# Minibinder edits against an NTF2 fold immunity protein

The target is the NTF2 fold immunity protein domain-containing protein from Blastopirellula marina.

Target sequence: MSEADEAEIRAVLVSFFDAMGAWEADCKRLHYQIKNGEVAGDDKFERITAGFMEVFERFCVLTSKPPKRTFPPDNFVSYYPLRPTYGADLEKIEAVEIAGNKAIALTQTTPPLLQRYRYELQRGADGWRIKDNRKVLRTDGKFQAADL

Starting binder: GKSVEEQMAELAVELQKEEGDISDEEEKEFYKMIKEPEMQKKFKKLVEDKNLTENEVLNNIVGELEEKYDSQ

Every structure and binding outcome described here is a computational prediction, not a measurement.

Mutant 1. Per the model, M8L probably leaves recognition of the target intact. In the binder's first helix, Met8 rests against target Pro112 and Leu113, and leucine does the same, so either hydrophobic side chain seems to suit this loop. Binder Val47 loses contact with target Leu113, and binder Glu56 with target Phe76, at no evident cost. The starting design remains the reference, the best design so far and the base for further edits.

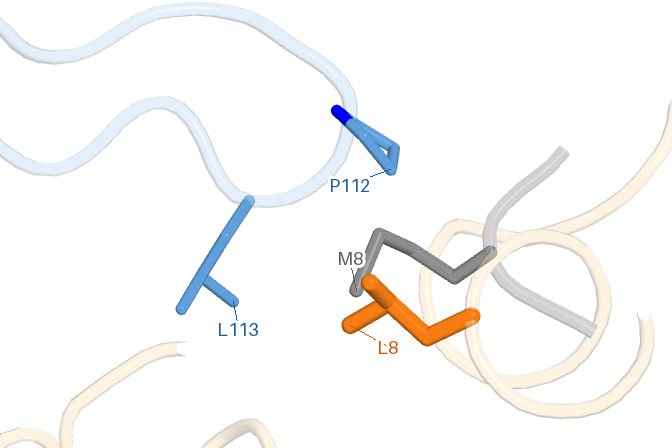
M8L, with the old side chain in gray, the new one in orange, and target Pro112 and Leu113 in blue. Dashes in these pictures mark polar contacts in a single prediction; the text goes by what most predictions agree on, which may be fewer bonds.

Mutant 2. The binder receives K50I, and the predicted outcome for binding is essentially no change. Lys50, in a binder loop, lies against target Val136 and Arg138; isoleucine keeps Val136 and trades Arg138 for Gln144. Binder Asn51 loses its hydrogen bond to target Gln144, while binder Asn59 gains one to the backbone of target Tyr80. Such gains and losses may cancel. The edit is not kept.

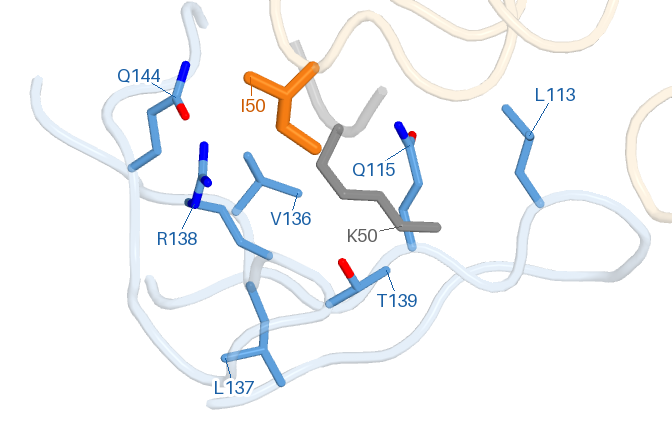
K50I among target residues including Val136, Arg138 and Gln144.

Mutant 3. With L15R/E48R/N51L, predicted affinity for the target decreases. In the reference, binder Leu15 sits against target Leu82 and Arg83, binder Glu48 grazes target Thr139, and binder Asn51 hydrogen-bonds to target Gln144. The mutant cannot be placed reliably, so its contacts are unknown. Arginine at 15 may put an unwelcome positive charge beside target Arg83, but its effect cannot be separated from the others. The reference stands.

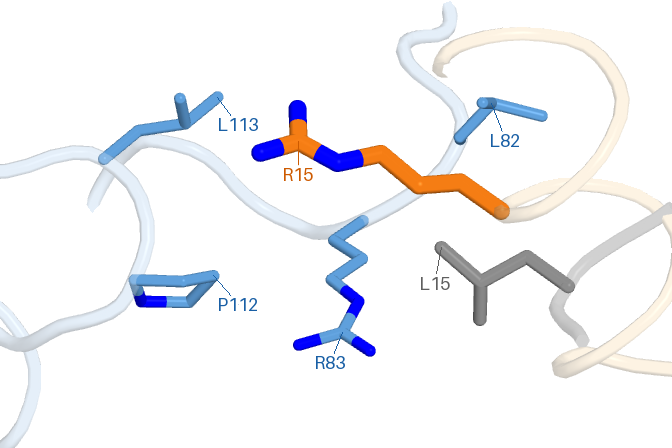
L15R with target Leu82, Arg83, Pro112 and Leu113.

Mutant 4. With N51T in place, modelled binding is stronger than for the reference. Threonine in this binder loop stays against target Gln144 but gives up asparagine's hydrogen bond. New hydrogen bonds join the backbone of binder Lys50 to target Gln115, and binder Asn59 to the backbone of target Tyr80, although some packing on target Arg138 and Phe76 goes. The short, branched side chain may settle the loop in a more useful shape. This mutant becomes the reference.

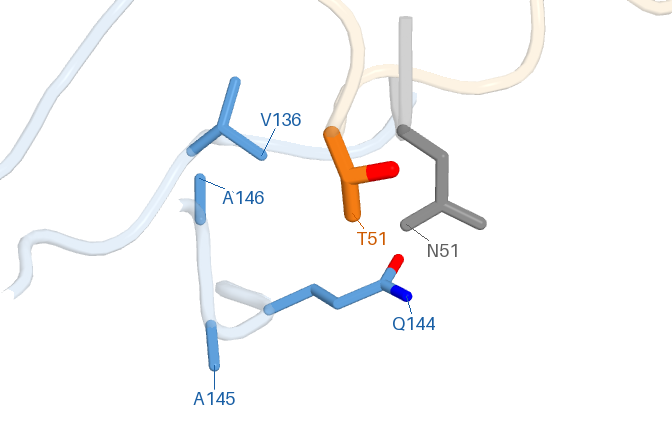
N51T beside target Val136, Gln144, Ala145 and Ala146.

Mutant 5. The V4W/V62M mutant's predicted grip on the target is far looser than before. Both binder valines are peripheral in the reference: Val4 in the first helix brushes target Pro112 and Leu113, and Val62 in the fourth brushes target Leu82. No dependable complex emerges for the mutant. The larger side chains may not fit, but those faint contacts do not explain so large a loss. Neither edit is kept.

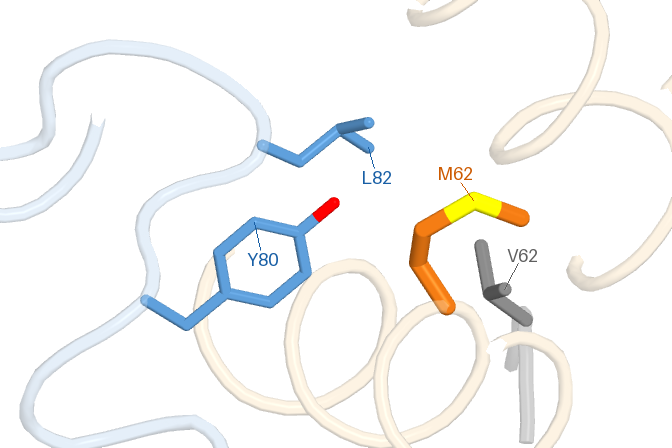
V62M near target Tyr80 and Leu82.

Mutant 6. Per the model, D21W/L58Y probably impairs recognition of the target severely. Binder Asp21, in a loop, has a salt bridge to target Lys35 and both touches and hydrogen-bonds to target Tyr32. Binder Leu58, in the fourth helix, lies against target Leu82. The mutant's placement is uncertain, and either bulky aromatic could be crowding its site. The reference is unchanged.

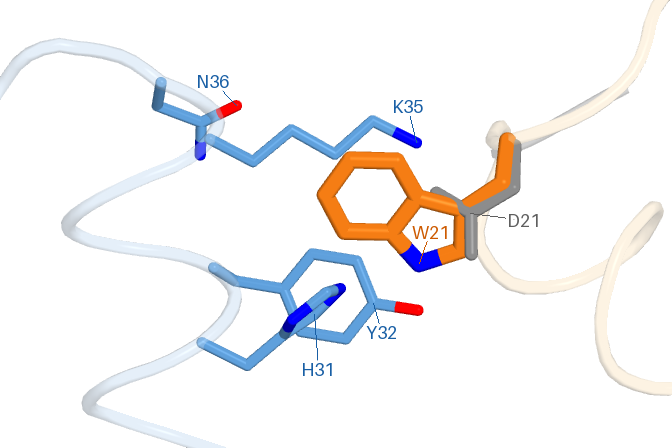
D21W laid onto the reference pose, with target His31, Tyr32, Lys35 and Asn36.

Mutant 7. The binder is edited to V47M/T51Y, and the computed outcome for binding is a decline. Val47, in the binder's third helix, touches target Leu113, whereas methionine finds no steady partner. Binder Tyr51 only skims target Gln144. The pose shifts, bringing new contacts with target Lys28, Leu82 and Arg83 but taking binder Gln7 and Met8 off the target's Pro112–Leu113 patch. Losing that hydrophobic packing plausibly outweighs the gains. Both edits are dropped.

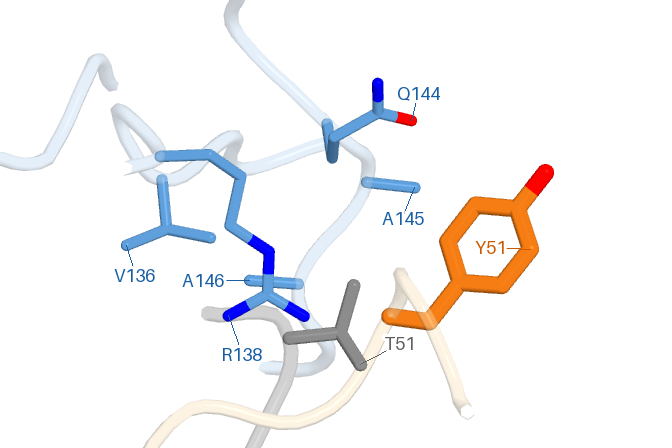
T51Y with target residues including Val136, Arg138 and Gln144.

Mutant 8. With Q16F/L52R/N59F, affinity for the target is expected to increase greatly. Binder Gln16, in the first helix, hardly reaches target Tyr80 and Leu82, while phenylalanine packs against Leu82. In the fourth helix, binder Phe59 exchanges asparagine's contact with target Val77 and hydrogen bond to the Tyr80 backbone for packing on Tyr80 and Leu82. Binder Arg52 keeps leucine's backbone hydrogen bond to target Gln115, and the backbones of binder Glu48 and Asp49 now bond to target Thr139. Better burial of target Leu82 and a better anchored loop are plausible causes, though no single edit can be credited. All three enter the reference.

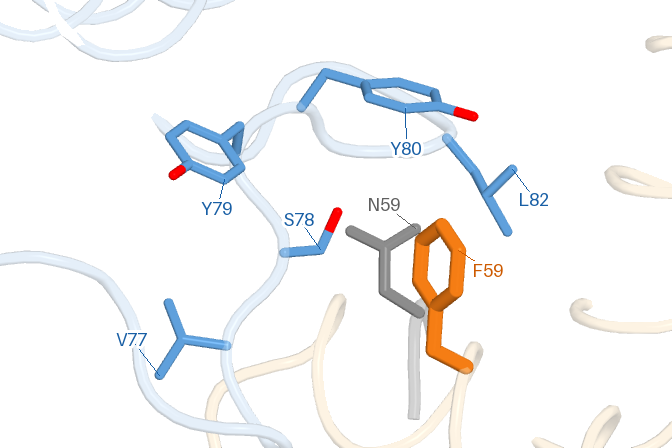
N59F beside target Val77, Ser78, Tyr79, Tyr80 and Leu82.

Mutant 9. With D21L/K50Q in place, predicted binding is stronger than for the reference. Binder Leu21 gives up aspartate's salt bridge to target Lys35 and only grazes target Tyr32 and Leu82, so that bridge appears dispensable. Like lysine, binder Gln50 hydrogen-bonds to the backbone of target Leu113 and, through its own backbone, to target Gln115. Its amide adds a side-chain bond to Gln115. That may account for the gain, but the edits are not tested apart. Both are carried forward.

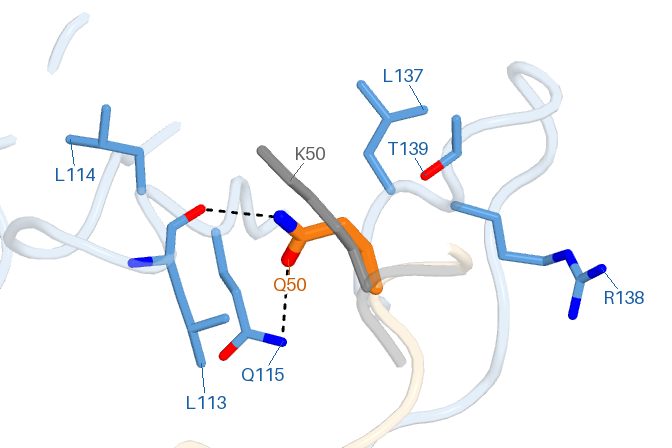
K50Q among target residues including Leu113, Gln115 and Thr139.

Mutant 10. The Q7M/L21Y/T51Y mutant's modelled grip is much looser than the reference's. Binder Met7 keeps glutamine's contact with target Pro112, and binder Tyr21 gains a hydrogen bond to target Tyr32. Binder Tyr51 retains target Gln144 but loses threonine's contact with Arg138. Nearby, hydrogen bonds disappear between binder Asp49 and target Thr139, and from the binder's Gln50 side chain to target Leu113 and Gln115. A large ring at 51 may displace the loop, which would also fit mutant 7. The reference is retained.

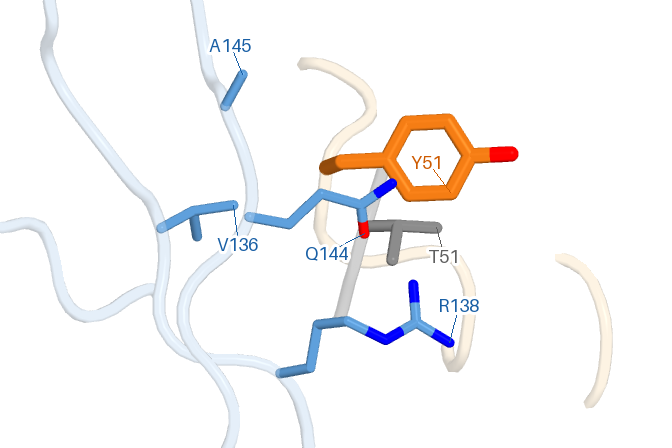
T51Y with target Val136, Arg138, Gln144 and Ala145.

Mutant 11. Per the model, V4H/F16R probably does serious harm to recognition of the target. In the reference, binder Val4 meets target Pro112 and binder Phe16 covers target Leu82. The mutant has no trustworthy bound arrangement. Both edits put polar side chains where the first helix meets nonpolar ones, which could make burial costly at either site. Neither is adopted.

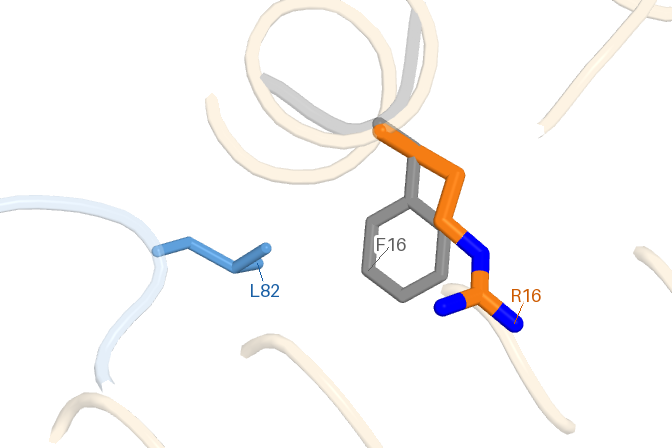
F16R laid onto the reference pose, next to target Leu82.

Mutant 12. The binder receives T51N/N55E, and the predicted outcome for binding is a steep decline. Binder Asn55, in the fourth helix, hydrogen-bonds to the backbone of target Val77, Tyr80 and Leu82. Glutamate touches target Ser78 and Pro81 but keeps only the Leu82 bond, probably in part because a carboxylate cannot donate hydrogen bonds as an amide does. Binder Asn51 recovers its bond to target Gln144, while the loop's bonds to target Thr139 vanish. Since T51N undoes an earlier gain, both edits may contribute. The reference stays.

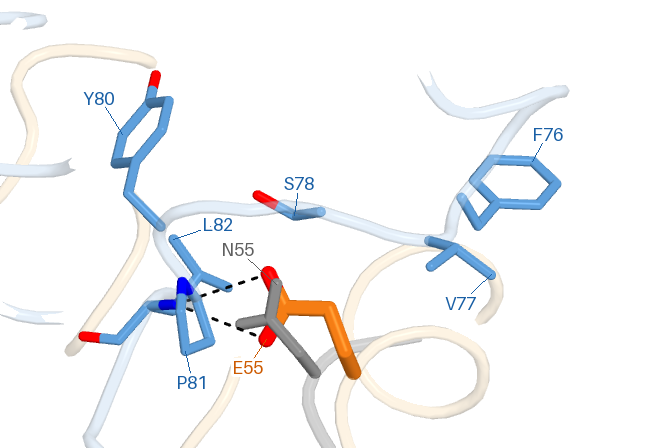
N55E among target residues including Val77, Ser78, Tyr80, Pro81 and Leu82.

Mutant 13. Given V4P/F16M/F59N, computed affinity for the target falls sharply. In the reference, binder Phe59 lies against target Phe76, Val77 and Leu82, binder Phe16 against target Leu82, and binder Val4 against target Pro112. The mutant cannot be positioned with confidence. Removing both rings probably uncovers the hydrophobic patch, and proline may also disturb the start of the first helix. The edits are discarded.

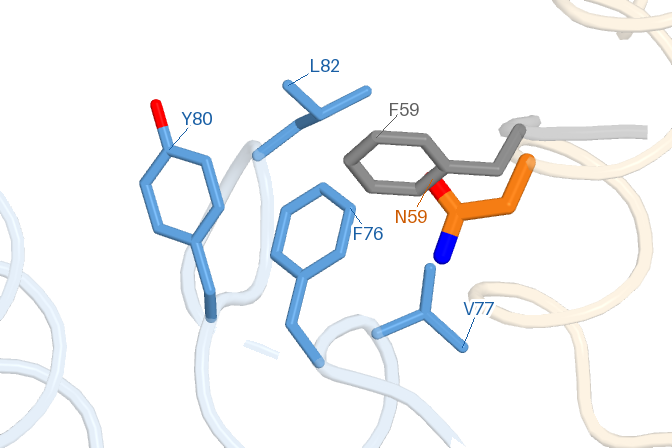
F59N laid onto the reference pose, with target Phe76, Val77, Tyr80 and Leu82.

Mutant 14. With M8I/T51H/N55I in place, binding is predicted to be far weaker than for the reference. No reliable complex is available, so only the old contacts offer clues. Isoleucine cannot make the side-chain hydrogen bonds that tie binder Asn55 to the target backbone, a likely cost. The packing of binder Met8 on target Pro112 and Leu113, or of binder Thr51 on target Arg138 and Gln144, may suffer too. Nothing is carried forward.

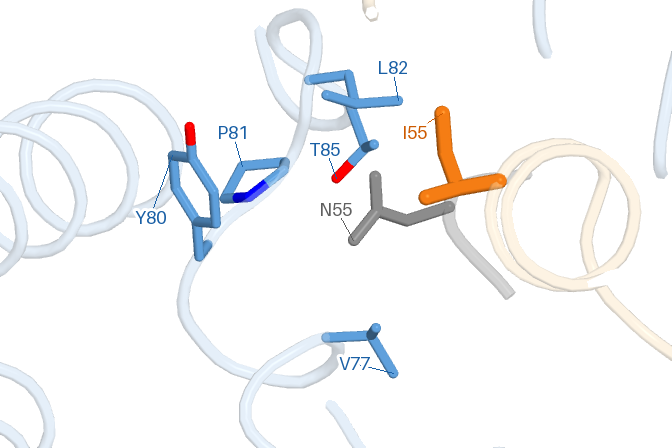
N55I laid onto the reference pose, with target Val77, Tyr80, Pro81, Leu82 and Thr85.

Mutant 15. The D49H/Q50N/L58H mutant's expected grip on the target is far looser than before. Binder His49 loses aspartate's backbone pairing with target Thr139. Binder Asn50, a carbon shorter than glutamine, leans on target Arg138 instead of hydrogen-bonding to Leu113 and Gln115. Binder His58 scarcely reaches target Leu82, where leucine sat in contact. The loop's bonds and the helix's packing both erode, and their shares in the loss are unresolved. The reference holds.

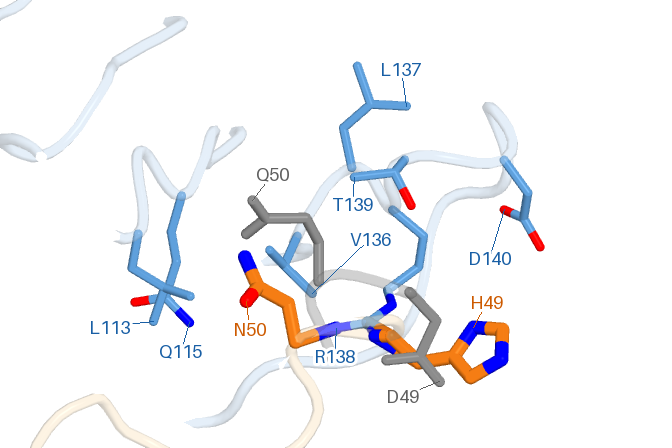
Q50N and D49H among target residues including Leu113, Gln115, Arg138 and Thr139.

Mutant 16. Per the model, L58E probably impairs recognition of the target greatly. Binder Glu58 forms a salt bridge with target Arg83 but abandons leucine's packing against target Leu82. Farther away, hydrogen bonds from binder Asp49 to target Thr139 and from the binder's Gln50 side chain to target Gln115 are lost. This single edit isolates position 58, and suggests that a new charge pair cannot repay the loss of nonpolar contact here. Leucine is kept.

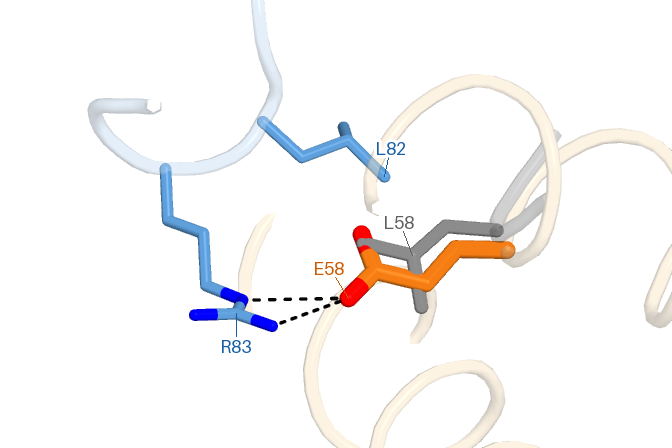
L58E beside target Leu82 and Arg83.

Mutant 17. The binder is edited to L11F/E48D/R52K, and the modelled outcome for binding is a large decline. Each edited position keeps its contact: binder Phe11 against target Arg83, and the backbones of binder Asp48 and Lys52 with target Thr139 and Gln115, respectively. These contacts do not explain the result. The cost may be indirect, since binder Asp49 and the Gln50 side chain lose bonds to target Thr139 and Gln115, and binder Glu54 stops packing against target Arg83. The edits are not retained.

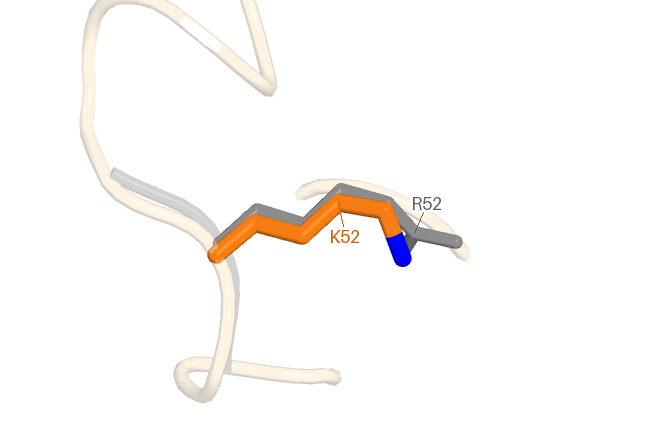
R52K, with no target residue close enough to be drawn.

Mutant 18. With L58A/F59E, predicted affinity for the target decreases. Binder Ala58 makes only slight contact with target Leu82. Binder Glu59 still meets target Val77 but loses phenylalanine's contacts with Phe76 and Leu82. Both edits remove hydrophobic surface from the fourth helix, a likely reason for the decline. The reference is unchanged.

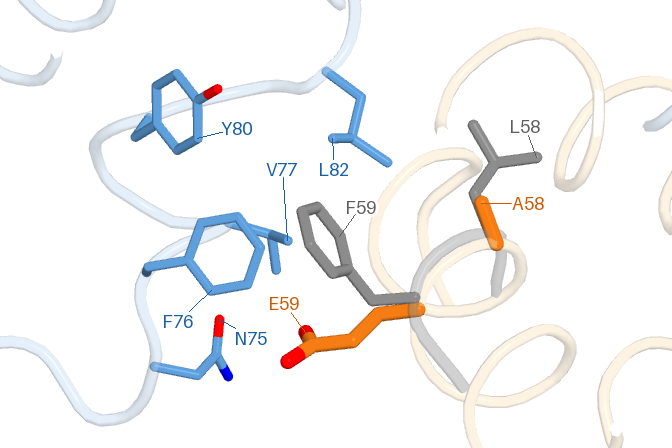
F59E and L58A with target Asn75, Phe76, Val77, Tyr80 and Leu82.

The best design overall is mutant 9, which carries Q16F/D21L/K50Q/N51T/L52R/N59F. Its interface is modelled with confidence, and its predicted binding is far better than that of the starting design.

Final binder: GKSVEEQMAELAVELFKEEGLISDEEEKEFYKMIKEPEMQKKFKKLVEDQTRTENEVLFNIVGELEEKYDSQ

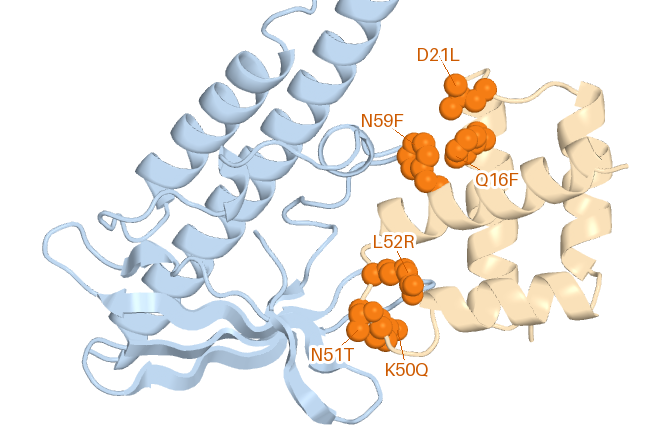
The final complex, with the target in pale blue, the binder in pale orange, and side chains that differ from the start as orange spheres.

The predictions favor a binder that surrounds target Leu82 with hydrophobic side chains. Binder Leu15, Phe16, Leu58 and Phe59 do this, with Phe59 extending onto target Phe76 and Val77. Beside them, binder Asn55 supplies an amide that can both donate and accept hydrogen bonds along the target backbone. Binder Val4, Gln7, Met8 and Val47 cover the target's Pro112–Leu113 patch, and leucine is tolerated at 8 in the starting design. Salt bridges from binder Glu19 and Glu54 to target Lys28 and Arg83, respectively, are present, but no edit tests them.

The predictions also favor a binder loop at 48–52 that is hydrogen-bonded to target Leu113, Gln115 and Thr139, largely through its own backbone. The preferred combination has glutamine at 50 and a small threonine at 51, the only gain traced to a single edit.

They disfavor trading binder Leu58 for glutamate, even with a salt bridge in return. On the less certain evidence of combined edits, they also disfavor other replacements at binder position 58, bulky residues at 51, loss of the amide at 55, polar or charged residues at 15, 16 or 59, and tryptophan, histidine or proline at 4.